The target is the Lcl C-terminal domain-containing protein from Burkholderiales.

Target sequence: MNTSAQESPAQSAPPRLTVSEDGTLVIDKRSKVAWARCVEGTQWNGKTCAGLPLLFDRTEALAAASARSKAESVAWRVPRANELRHLVNKRGVPPGVDLTLFPAAPGTWHWSSSTRIRSGTVNAYNYGNTMQGSSGGPSSQLGSFKLGWAVDMTTGEASGDVAKSSRLPVRLIRSYE

Starting minibinder: QHNYRIYRVRLLLIYEDGSVVPEEVEVPVPEDENPSDKEFELYLSDAIHDRAEEFKVLGLEDVPGLSVRIIN

Here is the predicted structure of the unmutated complex.
């Protein structure tokens, strides 16, 4: 009866995510942040996140964080894409976020605050001239102003090719000490 | 507790006023991940934003107040 329960105890790391006493936050102590337990448009009712998620374009998502910050005097923000990705257990059954932590969580794409970067394989000789004294950088610059990063909350896939006009759910995050 | 692979990325910060500042940024990526080029861009974006005051990153929108170019 030497059970395997003793064979690989965690290195005694505390649980990464815990629910706040009032049930409204999911706290990540390691990262010193707390997630809203419910996506915007829904509210914790003591048992679940009740209501219908609001859908926002990207500008509205950023404004929602600002509005909530003012209303609550707490710095709420739209999460970065990697923060959202790290909530997803891609190999879970079912895959997605932990529904015990995030009841009724939508499994659809969510907005992030991550920034598109014009990185890549630019020829430094030609690009330097174009950017410093010449008008007209690459045409792709125009397209990137219309696109933002979102995360599929079932698969954890991130895409930077999502039109900013798309209407998606938002889960806010705040600092937490 | 977590193991990270550190990538050193040389880049140009290109500001709207035309100034160009070379920088080197350490980009931590969890060792158990093999990010695609697009996924790596997110880690690079995070690393740049973590040093936003130092880099004088203008605006939170994807407006060309700052352009970033990898020069490795």
């Amino acid at each position: 009866m030497n059970t395997s329960a003793q064979e690989s105890p965690a290195q005694s790391a505390p649980p990464r995510l815990t629910v706040s006493e009032d049930g409204t936050l999911v706290i990540d102590k390691r990262s010193k942040v707390a997630w809203a337990r419910c996506v915007e448009g829904t509210q914790w009712n003591g048992k679940t996140c009740a209501g219908l998620p609001l859908l926002f374009d990207r500008t509205e998502a950023l404004a929602a964080a600002s509005a909530r910050s003012k209303a609550e005097s707490v710095a709420w923000r739209v999460p970065r894409a990697n923060e959202l990705r790290h909530l997803v257990n891609k190999r879970g059954v079912p895959p997605g976020v932990d529904l015990t932590l995030f009841p009724a969580a939508p499994g659809t794409w969510h907005w992030s605050s991550s920034t598109r970067i014009r990185s890549g394989t630019v020829n430094a000789y030609n690009y330097g001239n174009t950017m410093q004294g010449s008008s007209g950088g690459p045409s792709s610059q125009l397209g990137s102003f219309k696109l933002g990063w979102a995360v599929d909350m079932t698969t954890g896939e991130a895409s930077g090719d999502v039109a900013k006009s798309s209407r998606l759910p938002v889960r806010l995050i705040r600092s937490y000490e | 507790q977590h193991n990270y692979r550190i990538y050193r990325v040389r880049l140009l910060l290109i500001y709207e006023d035309g100034s160009v500042v070379p920088e080197e940024v350490e980009v931590p990526v969890p060792e158990d991940e093999n990010p695609s080029d697009k996924e790596f861009e997110l880690y690079l974006s995070d690393a740049i934003h973590d040093r936003a005051e130092e880099f004088k990153v203008l605006g939170l929108e994807d407006v060309p107040g700052l352009s970033v170019r990898i020069i490795n």

None of these binders has been made or tested, and every structure and binding effect is a prediction.

We begin with K56R, and predicted binding is unchanged. This binder position lies in a loop, where neither lysine nor arginine keeps a steady hold on the target. The pose shifts, but the starting design remains the incumbent.

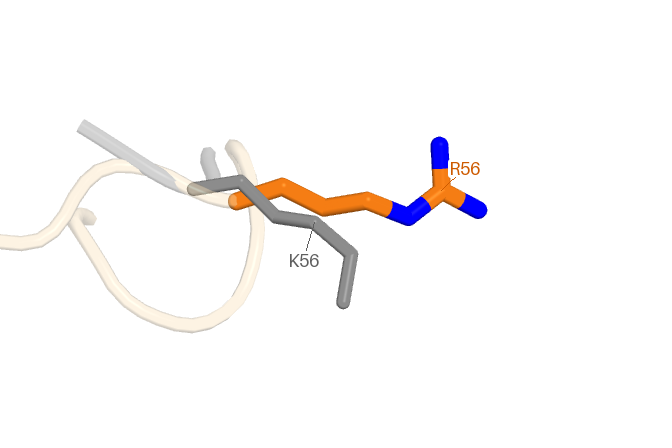
K56R is shown with the old side chain in gray and the new one in orange; target residues, blue in these close-ups, are too distant to be drawn here. Here and below, any dashes link polar atoms that lie close in one sampled model; the text goes by what most predictions agree on, which may be fewer bonds.

The mutant P64A is inferior by the score. In the incumbent, this proline in the binder's third strand rests against the target's F145. With alanine, the complex cannot be modelled with confidence. A methyl group may simply offer too little nonpolar surface.

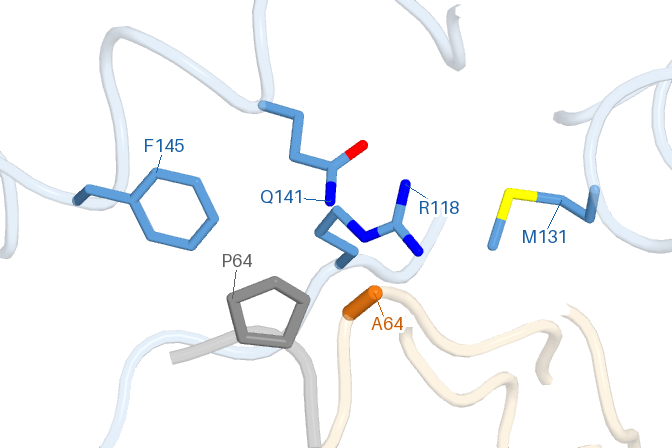
P64A is laid onto the earlier design's pose, with target residues R118, M131, Q141 and F145.

With L42Y/D50E, predicted binding is greatly reduced. Both positions are on the binder's first helix: L42 nestles against the target's A81 and W149, and D50 forms a salt bridge with the target's R80. The mutant has no reliable pose. Tyrosine adds bulk and glutamate lengthens the acid's reach, but this pair cannot tell us which matters.

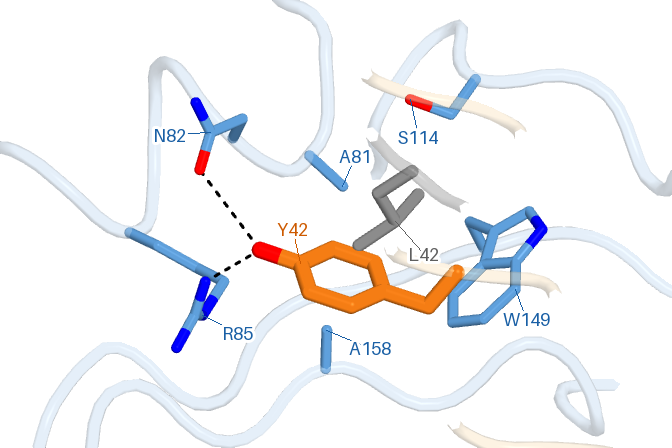
L42Y is shown with target residues including A81, N82 and W149.

S67T leaves predicted binding unchanged. The serine, in the binder's third strand, hydrogen-bonds to the target's R118, and threonine keeps that bond while also packing against the arginine. As the pose shifts, the binder's E39 gains a salt bridge to target R85, among other contacts, while the binder's R69 leaves target V122. We keep the incumbent.

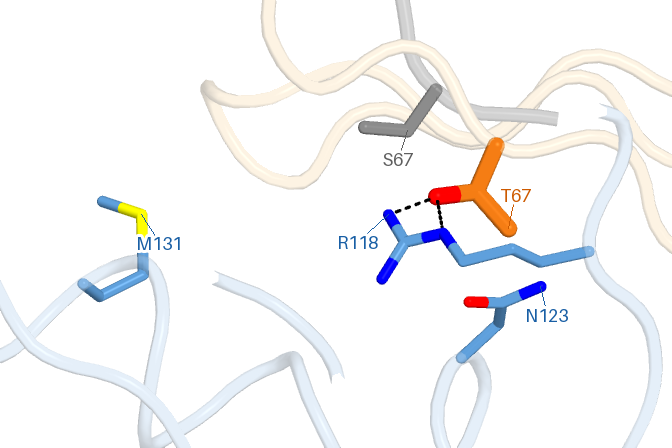
S67T is shown with target residues R118, N123 and M131.

For H49S, predicted binding is reduced. This histidine on the binder's first helix has no lasting contact with the target, yet serine leaves the placement of the binder uncertain. The contacts do not explain the loss.

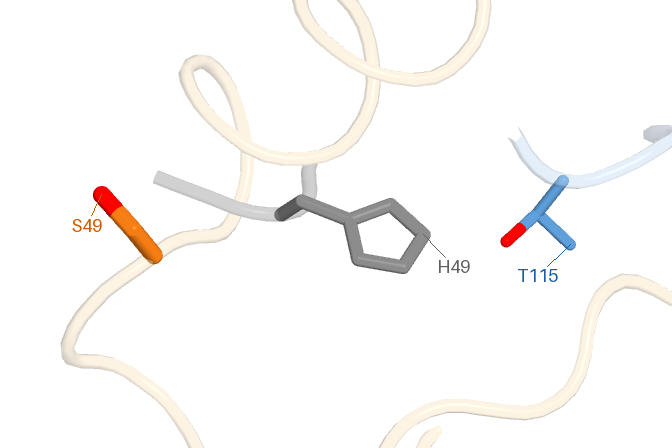
H49S is laid onto the earlier design's pose, with target residue T115.

L42I is level with the incumbent by the score. Isoleucine preserves the leucine's packing on the target's A81 and W149 and also reaches N82, as suits an aliphatic side chain of the same size. In the shifted pose, the binder's K38 trades its salt bridge with target D161 for packing on W149, and the binder's E41 lets go of target I117. Leucine stays.

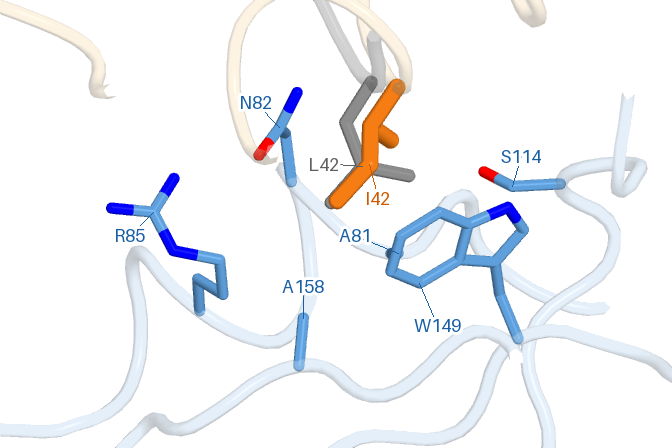
L42I is shown with target residues including A81, N82 and W149.

At the same position, L42F greatly reduces predicted binding. No dependable pose remains, and this time a single change is responsible. Since leucine and isoleucine both fit against the target's A81 and W149, we can infer that the space suits a branched aliphatic group better than a broad, rigid ring.

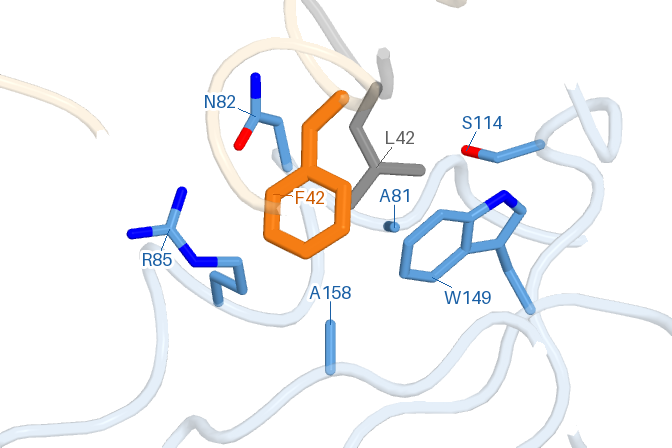
L42F is shown with target residues including A81, W149 and A158.

Next comes Y43P, which is inferior by the score. The binder's tyrosine lies against the target's N82, and with proline the pose becomes uncertain. Proline removes the aromatic ring and cannot donate a backbone hydrogen bond within the helix, so either lost packing or a distorted helix could be the cause.

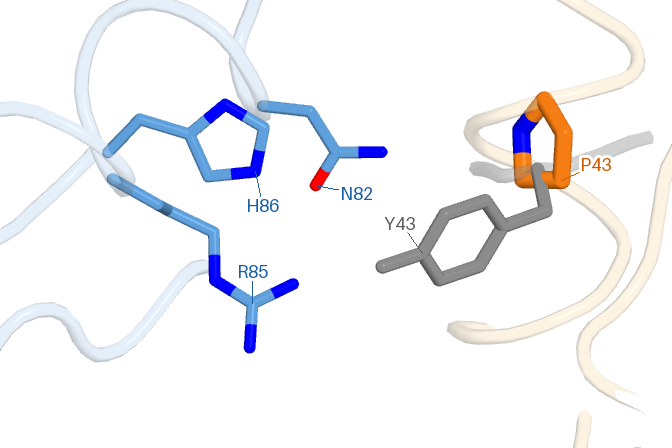
Y43P is shown with target residues N82, R85 and H86.

Predicted binding is sharply reduced by D46Q. From the binder's first helix, the aspartate packs against the target's R80, forms a salt bridge with it and hydrogen-bonds to the target's N82. The glutamine mutant yields no trustworthy pose. Glutamine can still hydrogen-bond, but it is neutral and longer, which suggests that the site depends on the charge, the short reach or both.

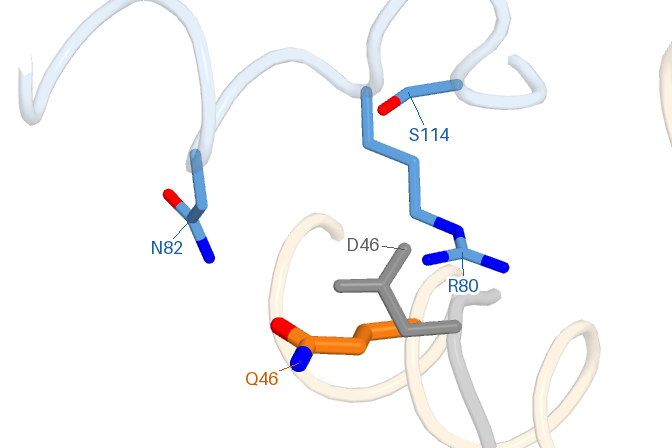
D46Q is shown with target residues R80, N82 and S114.

With L44V, predicted binding is unchanged. The leucine, also on the binder's first helix, touches the target's I117, while the shorter valine makes no steady contact. The pose shifts, so that the binder's H49 now leans on target R80 and the binder's D50 loses its salt bridge there. The leucine's packing appears dispensable, but the incumbent stands.

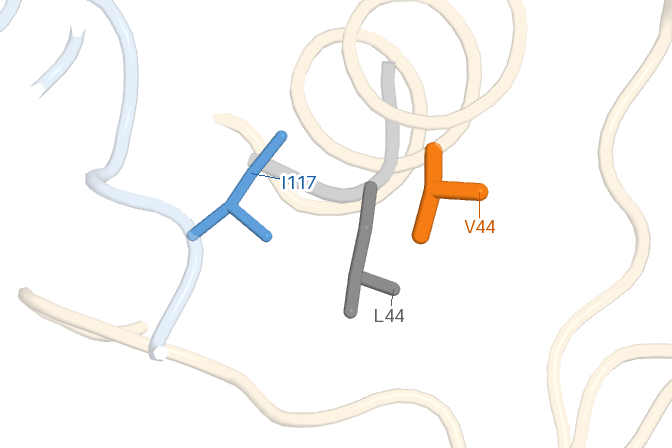
L44V is shown with target residue I117.

The double mutant E39A/L60K is inferior by the score. The binder's E39, on the first helix, has no persistent target contact, and its loop residue L60 only grazes the target's T115. The mutant cannot be placed confidently. Both changes make the binder more positive, which might be unwelcome near an arginine-rich surface, but the contacts offer no clear explanation.

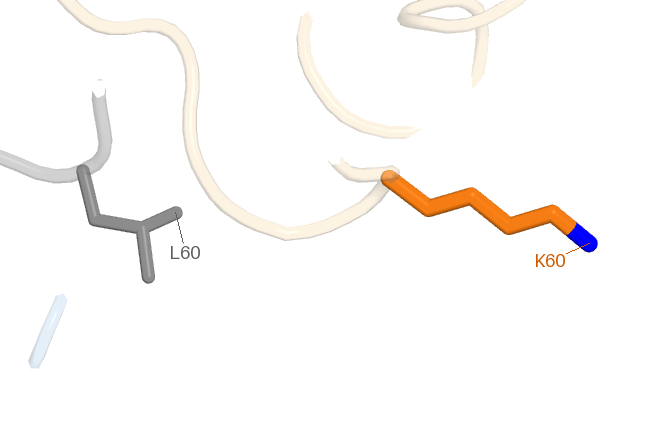
L60K is laid onto the earlier design's pose, with no target residue near enough to be drawn.

Under H2F/L42H, predicted binding is greatly reduced. The binder's H2, in a loop, merely brushes the target's R30, whereas its L42 sits against the target's A81 and W149. Again we have no credible pose. A ring at position 42 is the likelier cause, given the phenylalanine result, although H2F may contribute.

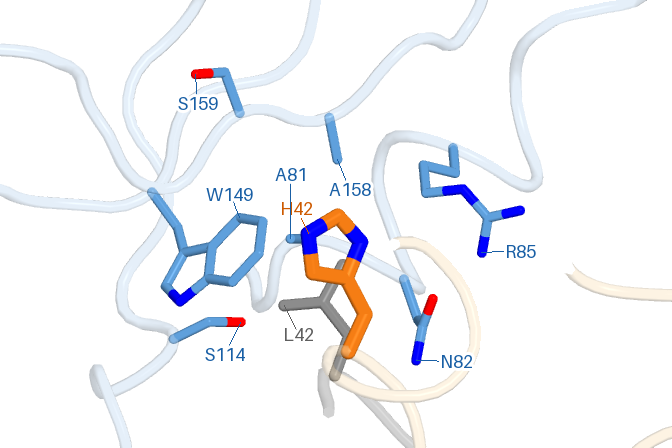
L42H is laid onto the earlier design's pose, with target residues including A81, N82 and W149.

H49A/D62S leaves predicted binding unchanged. Alanine just reaches the target's R80, where the histidine had no steady partner. In the binder's third strand, serine gives up the aspartate's glancing contacts with target T115, S144 and K164. The pose shifts, and the binder's E33 loses its salt bridge to target R85. Alanine favors a helix more than serine does, which may be why it is tolerated at 49, though the second change clouds the comparison. The starting design is still the incumbent.

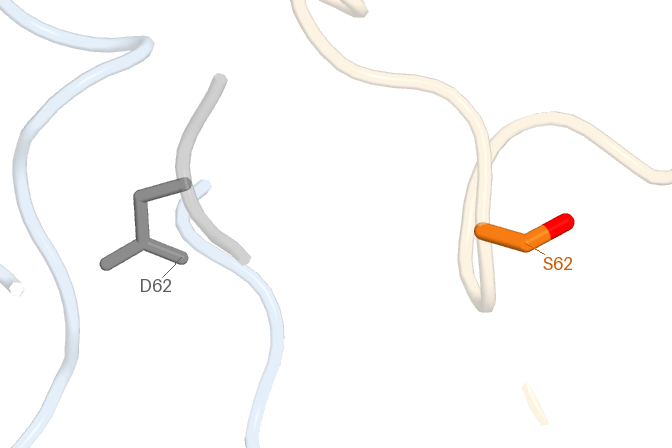
D62S is shown with the old binder laid onto the new pose and no target residue near enough to be drawn.

With L44T, predicted binding is improved. Threonine packs against the target's I117, as leucine did, and the differences appear elsewhere. The binder's S45 gains a hydrogen bond to the backbone of target T115, its K38 settles on target W149, and its E39 replaces E33 as the partner of target R85. Valine has a similar shape and brought no gain, so the hydroxyl may matter, though we see no hydrogen bond from it to the target. This mutant becomes the incumbent.

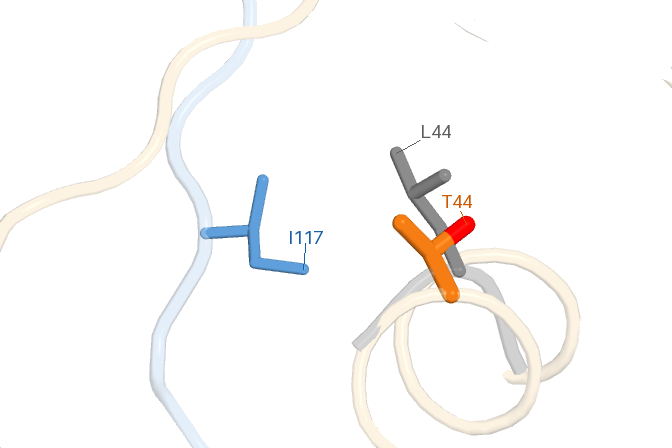
L44T is shown with target residue I117.

On that background, E41Q/G65R is far superior by the score. In the incumbent, the binder's E41 forms a salt bridge with target R116, hydrogen-bonds to W149 and the I117 backbone, and packs on both of those residues. Glutamine retains only the contacts with I117. In the binder's third strand, G65 had no steady partner, and arginine now lies against the target's L62. The pose shifts, bringing the binder's I14 from target Y127 onto F145, along with the binder's E16. Replacing a flexible glycine may steady the strand, but we cannot assign the gain to either change alone. Both are carried forward.

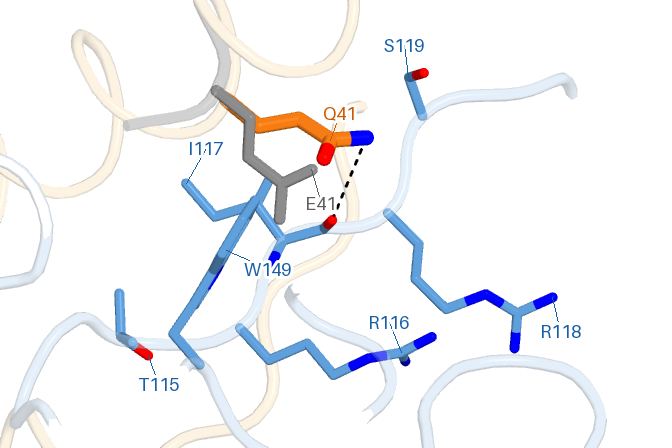
E41Q is shown with target residues including R116, I117 and W149.

P64V improves predicted binding over this new incumbent. Here the binder's proline packs on target L62 and S113 and makes a backbone hydrogen bond to target R58. Valine instead lies against the target's R118 and G120. In the shifted pose, the binder's Q41 gains packing on target R116 and a hydrogen bond to W149, and its I48 meets target I117, while its I14 and E16 leave target F145. Valine favors a strand and offers more nonpolar surface than alanine, which may explain their different outcomes, although alanine was tried in an earlier background. We keep the valine.

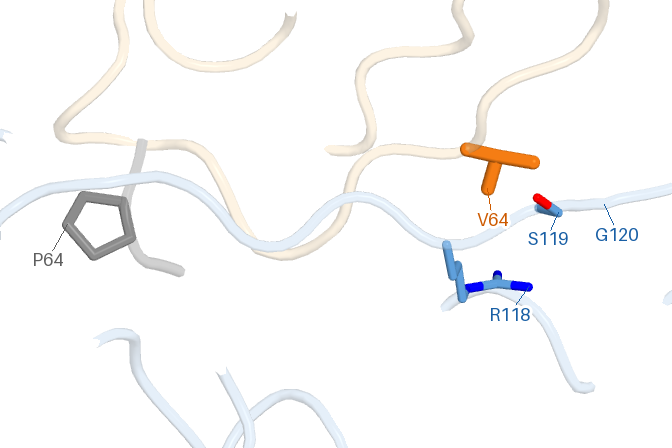
P64V is shown with the old binder laid onto the new pose, beside target residues R118, S119 and G120.

The best design overall is therefore E41Q/L44T/P64V/G65R. It is far superior to the start by the score, and its interface is modelled with confidence.

Final sequence: QHNYRIYRVRLLLIYEDGSVVPEEVEVPVPEDENPSDKEFQLYTSDAIHDRAEEFKVLGLEDVVRLSVRIIN

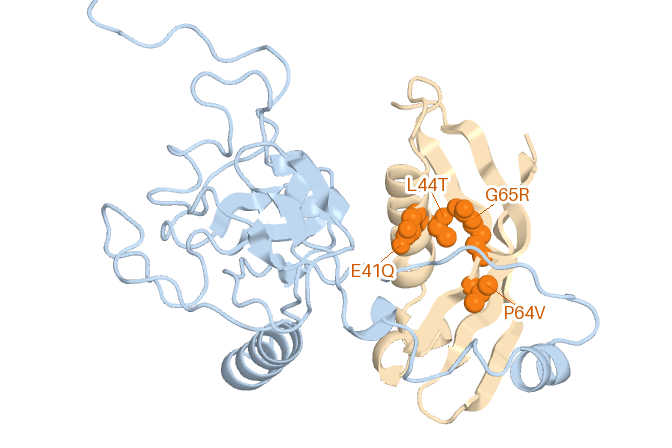
The final complex is shown with the target in pale blue, the binder in pale orange and the side chains that differ from the start as orange spheres.

So what does this target want? The predictions favor a helix and a strand that together grip the target's loop from S113 to G120. On the binder's helix, Q41, T44 and I48 gather around target I117. The amide of Q41 hydrogen-bonds to the I117 backbone and to W149, while the binder's S45 and H49 supply polar contacts to target T115. Position 42 favors leucine or isoleucine against target A81 and W149. Position 46 favors aspartate, facing target R80 and N82, with the binder's D50 as another acidic partner for R80.

On the binder's strand, the predictions favor valine at 64 in the final setting. Its neighbors V63 and R65 pair backbone to backbone with the target's loop, both at R118 and R65 also at G120. The binder's R65 also hydrogen-bonds to target S119, and its D62 forms a salt bridge with target R118.

The predictions argue against rings at binder position 42, glutamine at 46 and proline at 43. In the starting design, they also disfavor serine at 49, alanine at 64 and the pair E39A/L60K.